# A nanobody on the sheet and loops of a DUF5640 protein

The surface covered by this nanobody was a largely hydrophobic stretch of beta strands, bordered by loops and a few acidic side chains. It belonged to the target, a DUF5640 domain-containing protein from Sphingobacterium cellulitidis.

Target sequence: MLAIEKRVKLLTKKLVIATIAVLSFTSCSEEEPIVKSEYIVGRWVLADGKSVPALNLHENNTYEFEISSNADKNVKGNYTYSKYVLTLKNLFDIVYVVTFKNDNEIVLDEISNTAAPDVLHLVRD

Starting nanobody: QVQLVESGGGLVQAEGSLRLSCLVSGDLFGFASLGWYRQAPGKQREFVARITSGGTINYADSVRGRFTISKDNSKKTLYLQMGSLQPEDTAVYYCRLLLFVIYWGQGTQVTVSS

The two are predicted to dock like this:
Amino acid sequence: MLAIEKRVKLLTKKLVIATIAVLSFTSCSEEEPIVKSEYIVGRWVLADGKSVPALNLHENNTYEFEISSNADKNVKGNYTYSKYVLTLKNLFDIVYVVTFKNDNEIVLDEISNTAAPDVLHLVRD
Amino acid sequence: QVQLVESGGGLVQAEGSLRLSCLVSGDLFGFASLGWYRQAPGKQREFVARITSGGTINYADSVRGRFTISKDNSKKTLYLQMGSLQPEDTAVYYCRLLLFVIYWGQGTQVTVSS
Repeated sequence: MLAIEKRVKLLTKKLVIATIAVLSFTSCSEEEPIVKSEYIVGRWVLADGKSVPALNLHENNTYEFEISSNADKNVKGNYTYSKYVLTLKNLFDIVYVVTFKNDNEIVLDEISNTAAPDVLHLVRD
Repeated sequence: QVQLVESGGGLVQAEGSLRLSCLVSGDLFGFASLGWYRQAPGKQREFVARITSGGTINYADSVRGRFTISKDNSKKTLYLQMGSLQPEDTAVYYCRLLLFVIYWGQGTQVTVSS
């Protein structure tokens, strides 16, 4: 029920944004640069308002997992991202399907564990 | 550092009960998916029970109705209450924590005698 209403509101918001962008193109040159839409690179935190734990995804396909405020204890590794599939490589690889709620909010649905997949909600910091 | 330490295993007679504990050190307890897995001699490690980061609980079919997973956030401890134990439940039981990275405990032996 509420998920359907949220999707309708999201689609309506996207339509309004697209209409504004079209008007901007017709009235002036490049006003708003094309922000990288659905861009995975950045610092992601849990949707609970805390600054850690955090997942940093870098442009060079490395990640850094901040467990606490002590950066020396961060976990580092490589990731791949293609077609909304995010793989965090470590001793045991974790694979997520990524859903962008907007450019600053994602849901990670785990697919590497079919018995008990996890779901995470992250916001860009 | 995140560490998981299981306890509460032992020898029990069939139809008996045990409660396993997994103490989680570090700051991830409240954010992570927490679960129990087990490995019997000569078998692959298998899923037993899990609480997701969002609070959803799942059980393997073989333990549903007999085992109860729970946690205490103030003690940073994950529990597995095991009832109606059978010899087929004999295994090393492992605690597992997942938030972007998987952490395992050392395991605790549960042996159910007939």

All structures and effects on binding were computed with a model, and none was measured. Each round mutated the template, the best design so far, and was compared with it. Numbering ran sequentially along each chain, without an antibody numbering scheme.

## CDR3 along the strands

Round 1, L to F at position 99 in CDR3, was strongly disfavored by the calculation. The binder's L99 had rested against target P53, F65 and L120. The ring kept these and added target L46, but binder I102 lost target F92, suggesting that the extra bulk disturbed the loop's fit.

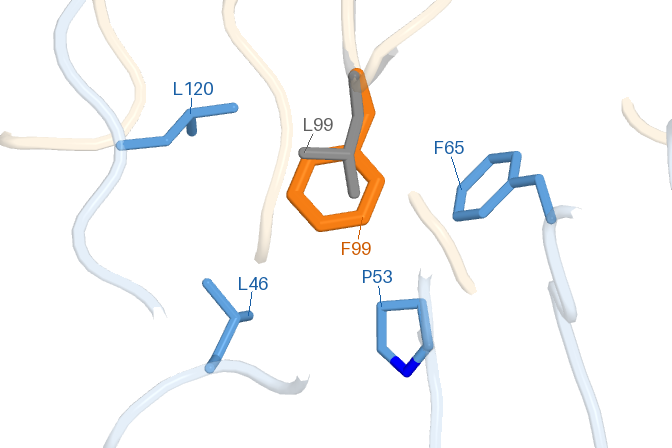
L to F at position 99 near target L46, P53, F65 and L120, with old side chain gray, new orange and target residues blue. In every panel, a dashed line is a polar contact in that particular model; the text counts only contacts that most of the models share.

Round 2 combined L to Y at position 98 with Y to R at position 103, and the calculation disfavored the pair. Binder Y98 kept the leucine's contact with target I94, reached E110 and D118, and hydrogen-bonded to Y96. Binder R103 lost the tyrosine's faint contacts, and neither mutation could be blamed alone.

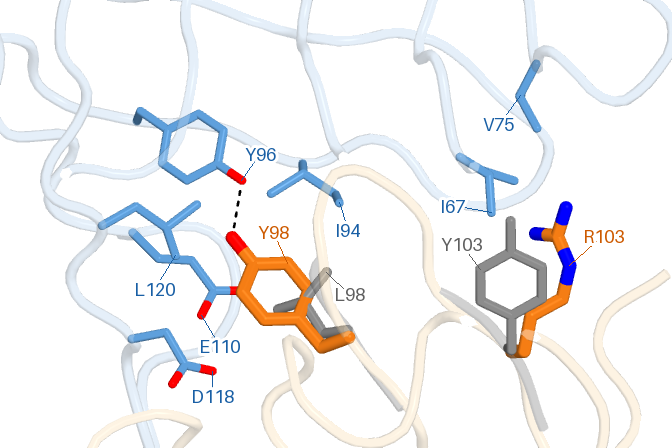
L to Y at position 98 and Y to R at position 103, with target V75, I94, Y96 and E110.

## CDR2 and the edge of the sheet

In round 3, L to I at position 34 and S to R at position 53 were together favored, and both entered the template. Binder residue 34, in CDR1, made no lasting target contact in either form. In CDR2, serine had only grazed target V119 and L120, whereas arginine lay against L46 and formed a salt bridge with D48. That bridge was a plausible source of the gain, though the mutations came together.

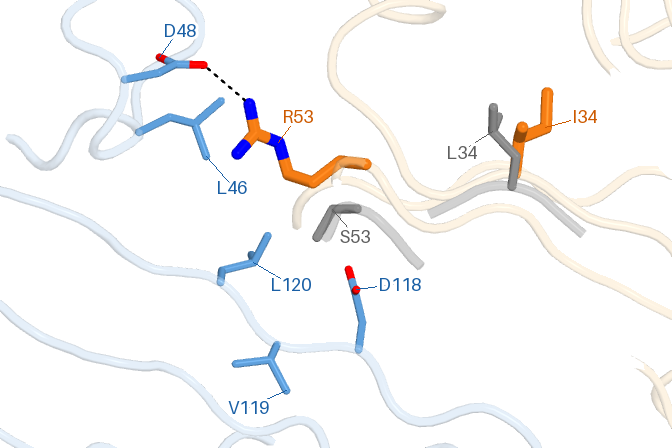
L to I at position 34 and S to R at position 53, with target L46, D48, V119 and L120.

Round 4 tried R to F at position 53, which the calculation disfavored. The ring still touched target L46 but could not pair with D48, suggesting that the arginine's charge mattered beyond its packing.

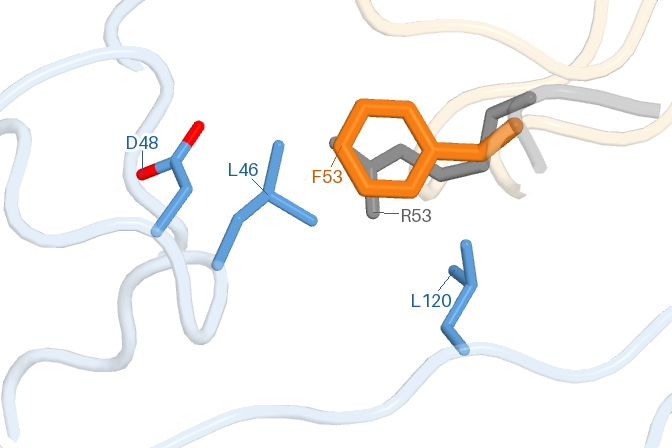
R to F at position 53, with target L46, D48 and L120.

R to E at position 53 and I to K at position 102 came in round 5 and were heavily disfavored. The model could not place this variant reliably. Glutamate might have repelled target D48, and lysine brought charge where isoleucine had met target F92 and I94, but their effects were inseparable.

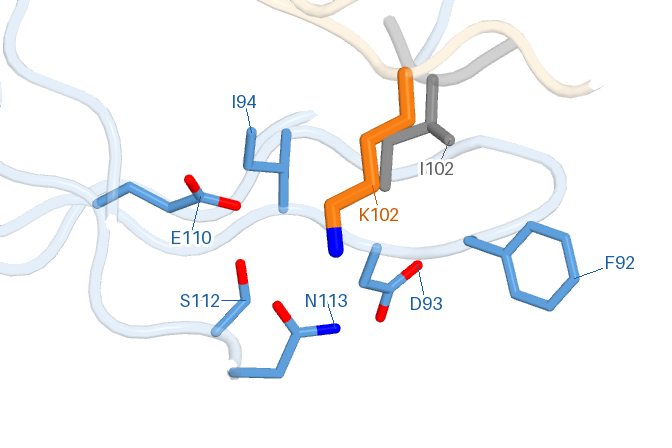
I to K at position 102, with target F92, D93 and I94.

## The center and flanks of CDR3

Round 6 paired L to T at position 98 with I to W at position 102, a combination the calculation disfavored. Threonine only brushed target I94, where leucine had packed, while tryptophan retained target F92 and I94. A salt bridge from binder R96 to target E110 disappeared, through either mutation or both.

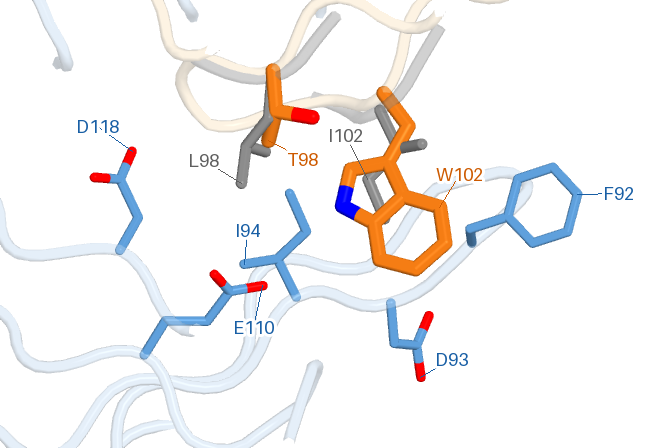
L to T at position 98 and I to W at position 102, with target F92, I94 and D118.

F to H at position 100, in round 7, was strongly disfavored. The phenylalanine had nestled among target L55, F65, L88, L120 and L122, and the variant had no dependable predicted placement. A polar imidazole was probably a poor match for this oily pocket.

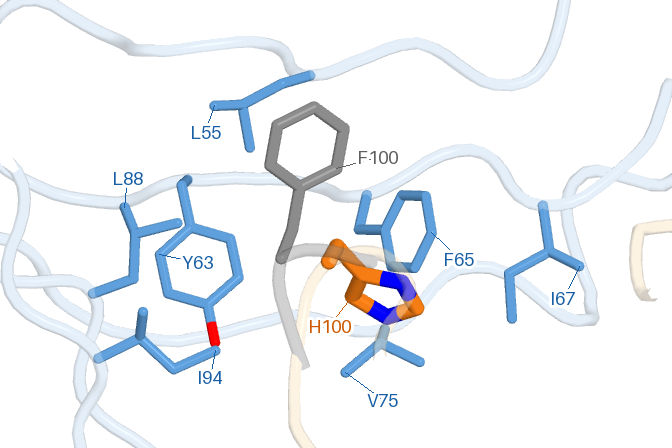
F to H at position 100, overlaid on the earlier design's pose, with target L55, F65 and L88.

Round 8 introduced L to D at position 98, which was neither favored nor disfavored, so leucine stayed. Aspartate kept the contact with target I94 but sat near the like-charged E110. A new salt bridge from binder R50 to that glutamate may have offset the repulsion.

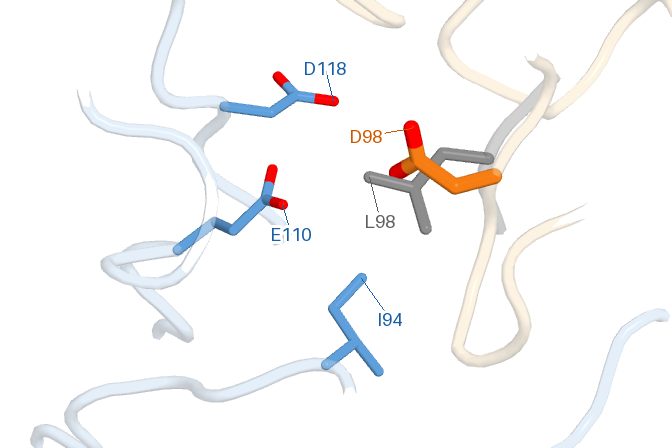
L to D at position 98, with target I94, E110 and D118.

For I to M at position 102, round 9 returned a disfavored result. Methionine touched target F92 and I94 as isoleucine had, but the bridge from binder R96 to target E110 was lost. The stiffer, branched isoleucine perhaps held this part of CDR3 better.

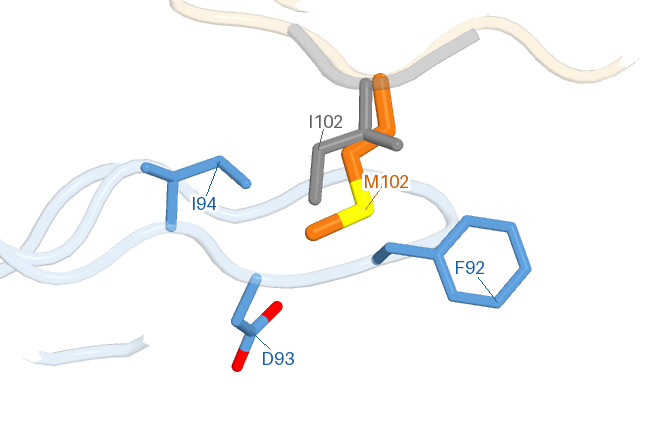
I to M at position 102, with target F92, D93 and I94.

## The target's loops and central pocket

Round 10, R to E at position 50 in CDR2, was disfavored by the calculation. Arginine had hydrogen-bonded to the backbone of target A116 and P117. Glutamate still touched A116 but could not donate such bonds, a likely cost, and binder R96 also lost target E110.

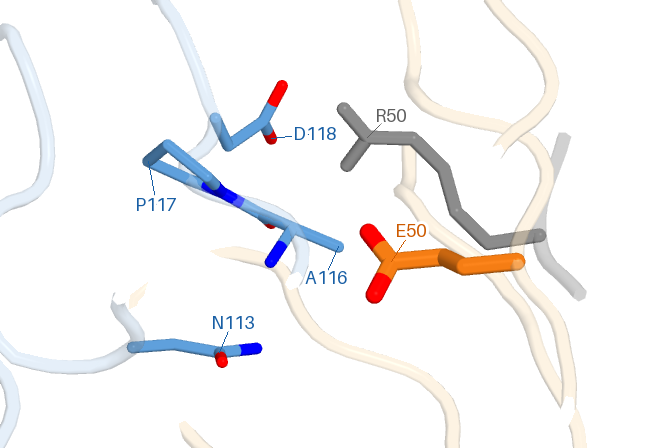
R to E at position 50, with target A116, P117 and D118.

Round 11 joined L to F at position 28 with R to M at position 53, and the calculation strongly disfavored them. In CDR1, leucine had touched target P53, F65 and I67, but phenylalanine kept only I67. Methionine lay against target L46 and L120 without the D48 bridge. Either loss could have contributed.

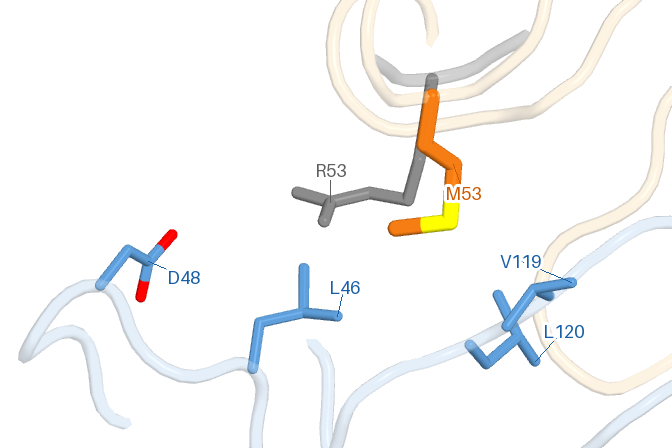
R to M at position 53, with target L46, D48 and L120.

In round 12, F to M at position 100 was sharply disfavored. Methionine retained most of the pocket contacts, adding target L46 and a backbone hydrogen bond to Y96. However, it lost target L88, and binder R53 lost its salt bridge. Hydrophobicity alone seemed insufficient, and the pocket probably preferred a broad, nonpolar ring.

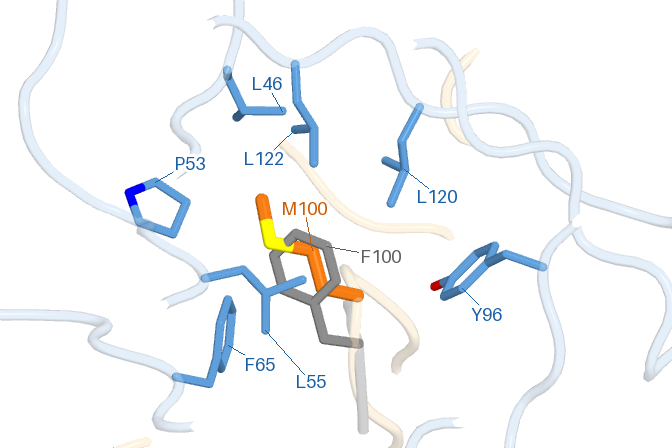
F to M at position 100, with target L46, L55, F65, Y96 and L120.

## CDR1 and CDR3 around the rim

Round 13 made F to S at position 31 in CDR1, which the calculation favored and the template took on. Phenylalanine had touched target L46, K50 and P53, while serine kept only P53, and binder Q1 gained target K73. Relief of crowding was possible, but the contacts did not establish the cause.

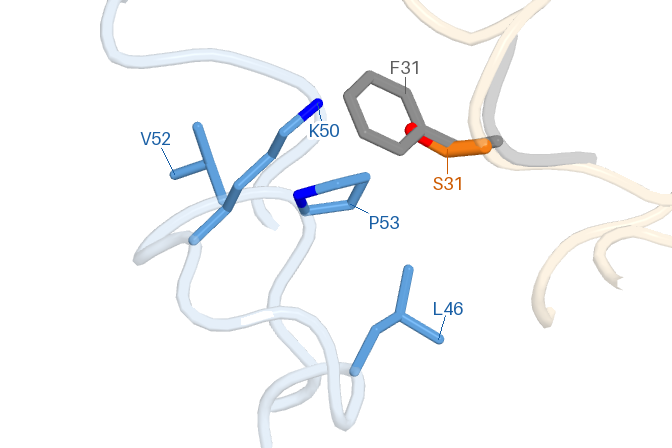
F to S at position 31, with target L46, K50 and P53.

L to V at position 98 was favored in round 14 and carried forward. Leucine had packed against target I94, whereas the shorter valine only skimmed I94 and D118. The contacts did not explain the gain.

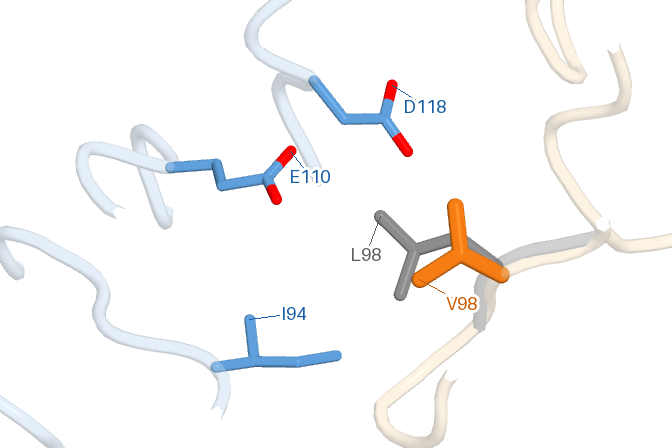
L to V at position 98, with target I94, E110 and D118.

Round 15 combined R to V at position 50 with L to M at position 99, and was strongly disfavored. Valine touched target A116 but lacked the arginine's hydrogen bonds. Methionine kept the leucine's partners, target L46, P53, F65 and L120, while binder R53 lost target D48. The missing polar contacts may have mattered, but neither mutation was isolated.

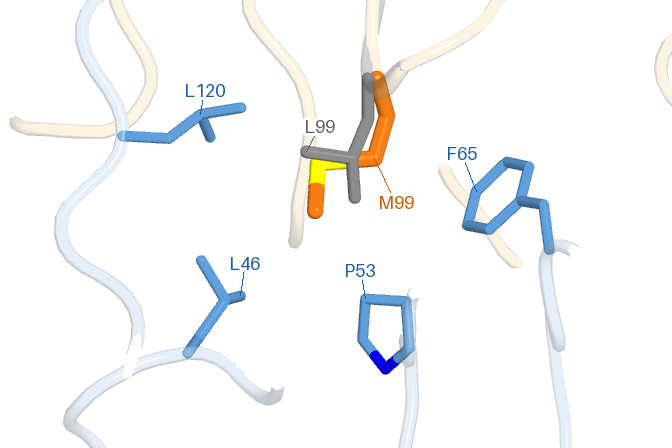
L to M at position 99, with target L46, P53, F65 and L120.

Round 16 brought L to Y at position 28 and S to Q at position 31, which the calculation heavily disfavored. Glutamine touched target P53 as serine had. Tyrosine, like phenylalanine earlier, kept target I67 but lost P53 and F65. This suggested a poor fit for rings there, although both had come with another mutation.

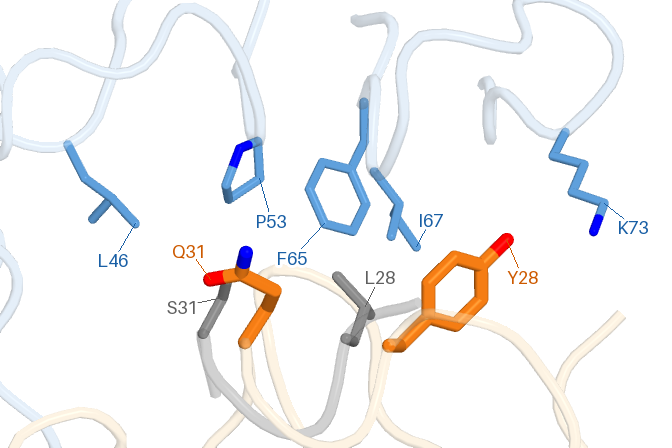
L to Y at position 28 and S to Q at position 31, with target P53, F65 and I67.

## The whole interface

The best design came from round 14 and carried F to S at position 31, L to I at position 34, S to R at position 53 and L to V at position 98. The calculation strongly favored it over the start and modelled its interface with confidence.

Final nanobody: QVQLVESGGGLVQAEGSLRLSCLVSGDLFGSASIGWYRQAPGKQREFVARITRGGTINYADSVRGRFTISKDNSKKTLYLQMGSLQPEDTAVYYCRLVLFVIYWGQGTQVTVSS

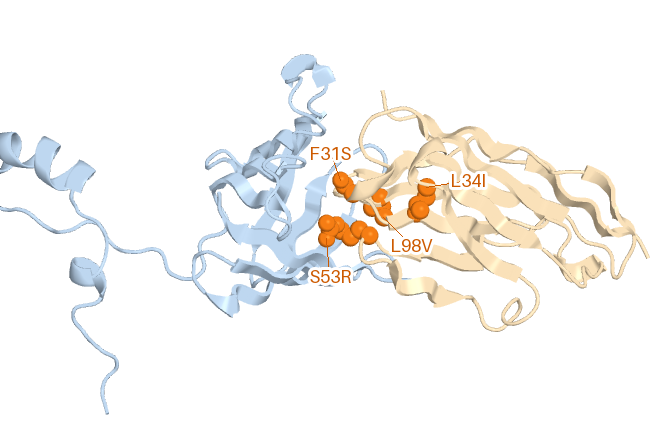
The final complex, with target pale blue, binder pale orange and side chains differing from the start as orange spheres.

The predictions favored a hydrophobic CDR3 of particular shape: binder F100 in the pocket around target L55, F65 and L88, L99 beside target P53 and L120, and I102 against target F92 and I94. Binder L28 extended this packing to target I67. Around that core, they favored arginines at binder position 53, pairing with target D48, and position 50, bonding to the backbone of target A116 and P117. Smaller side chains did best at binder positions 31 (serine) and 98 (valine), despite touching less.

By the same predictions, the binder changes to avoid were histidine or methionine at 100, phenylalanine at 99, methionine at 102, and loss of either CDR2 arginine. Aromatic rings at 28 were also suspect, on evidence from paired mutations only.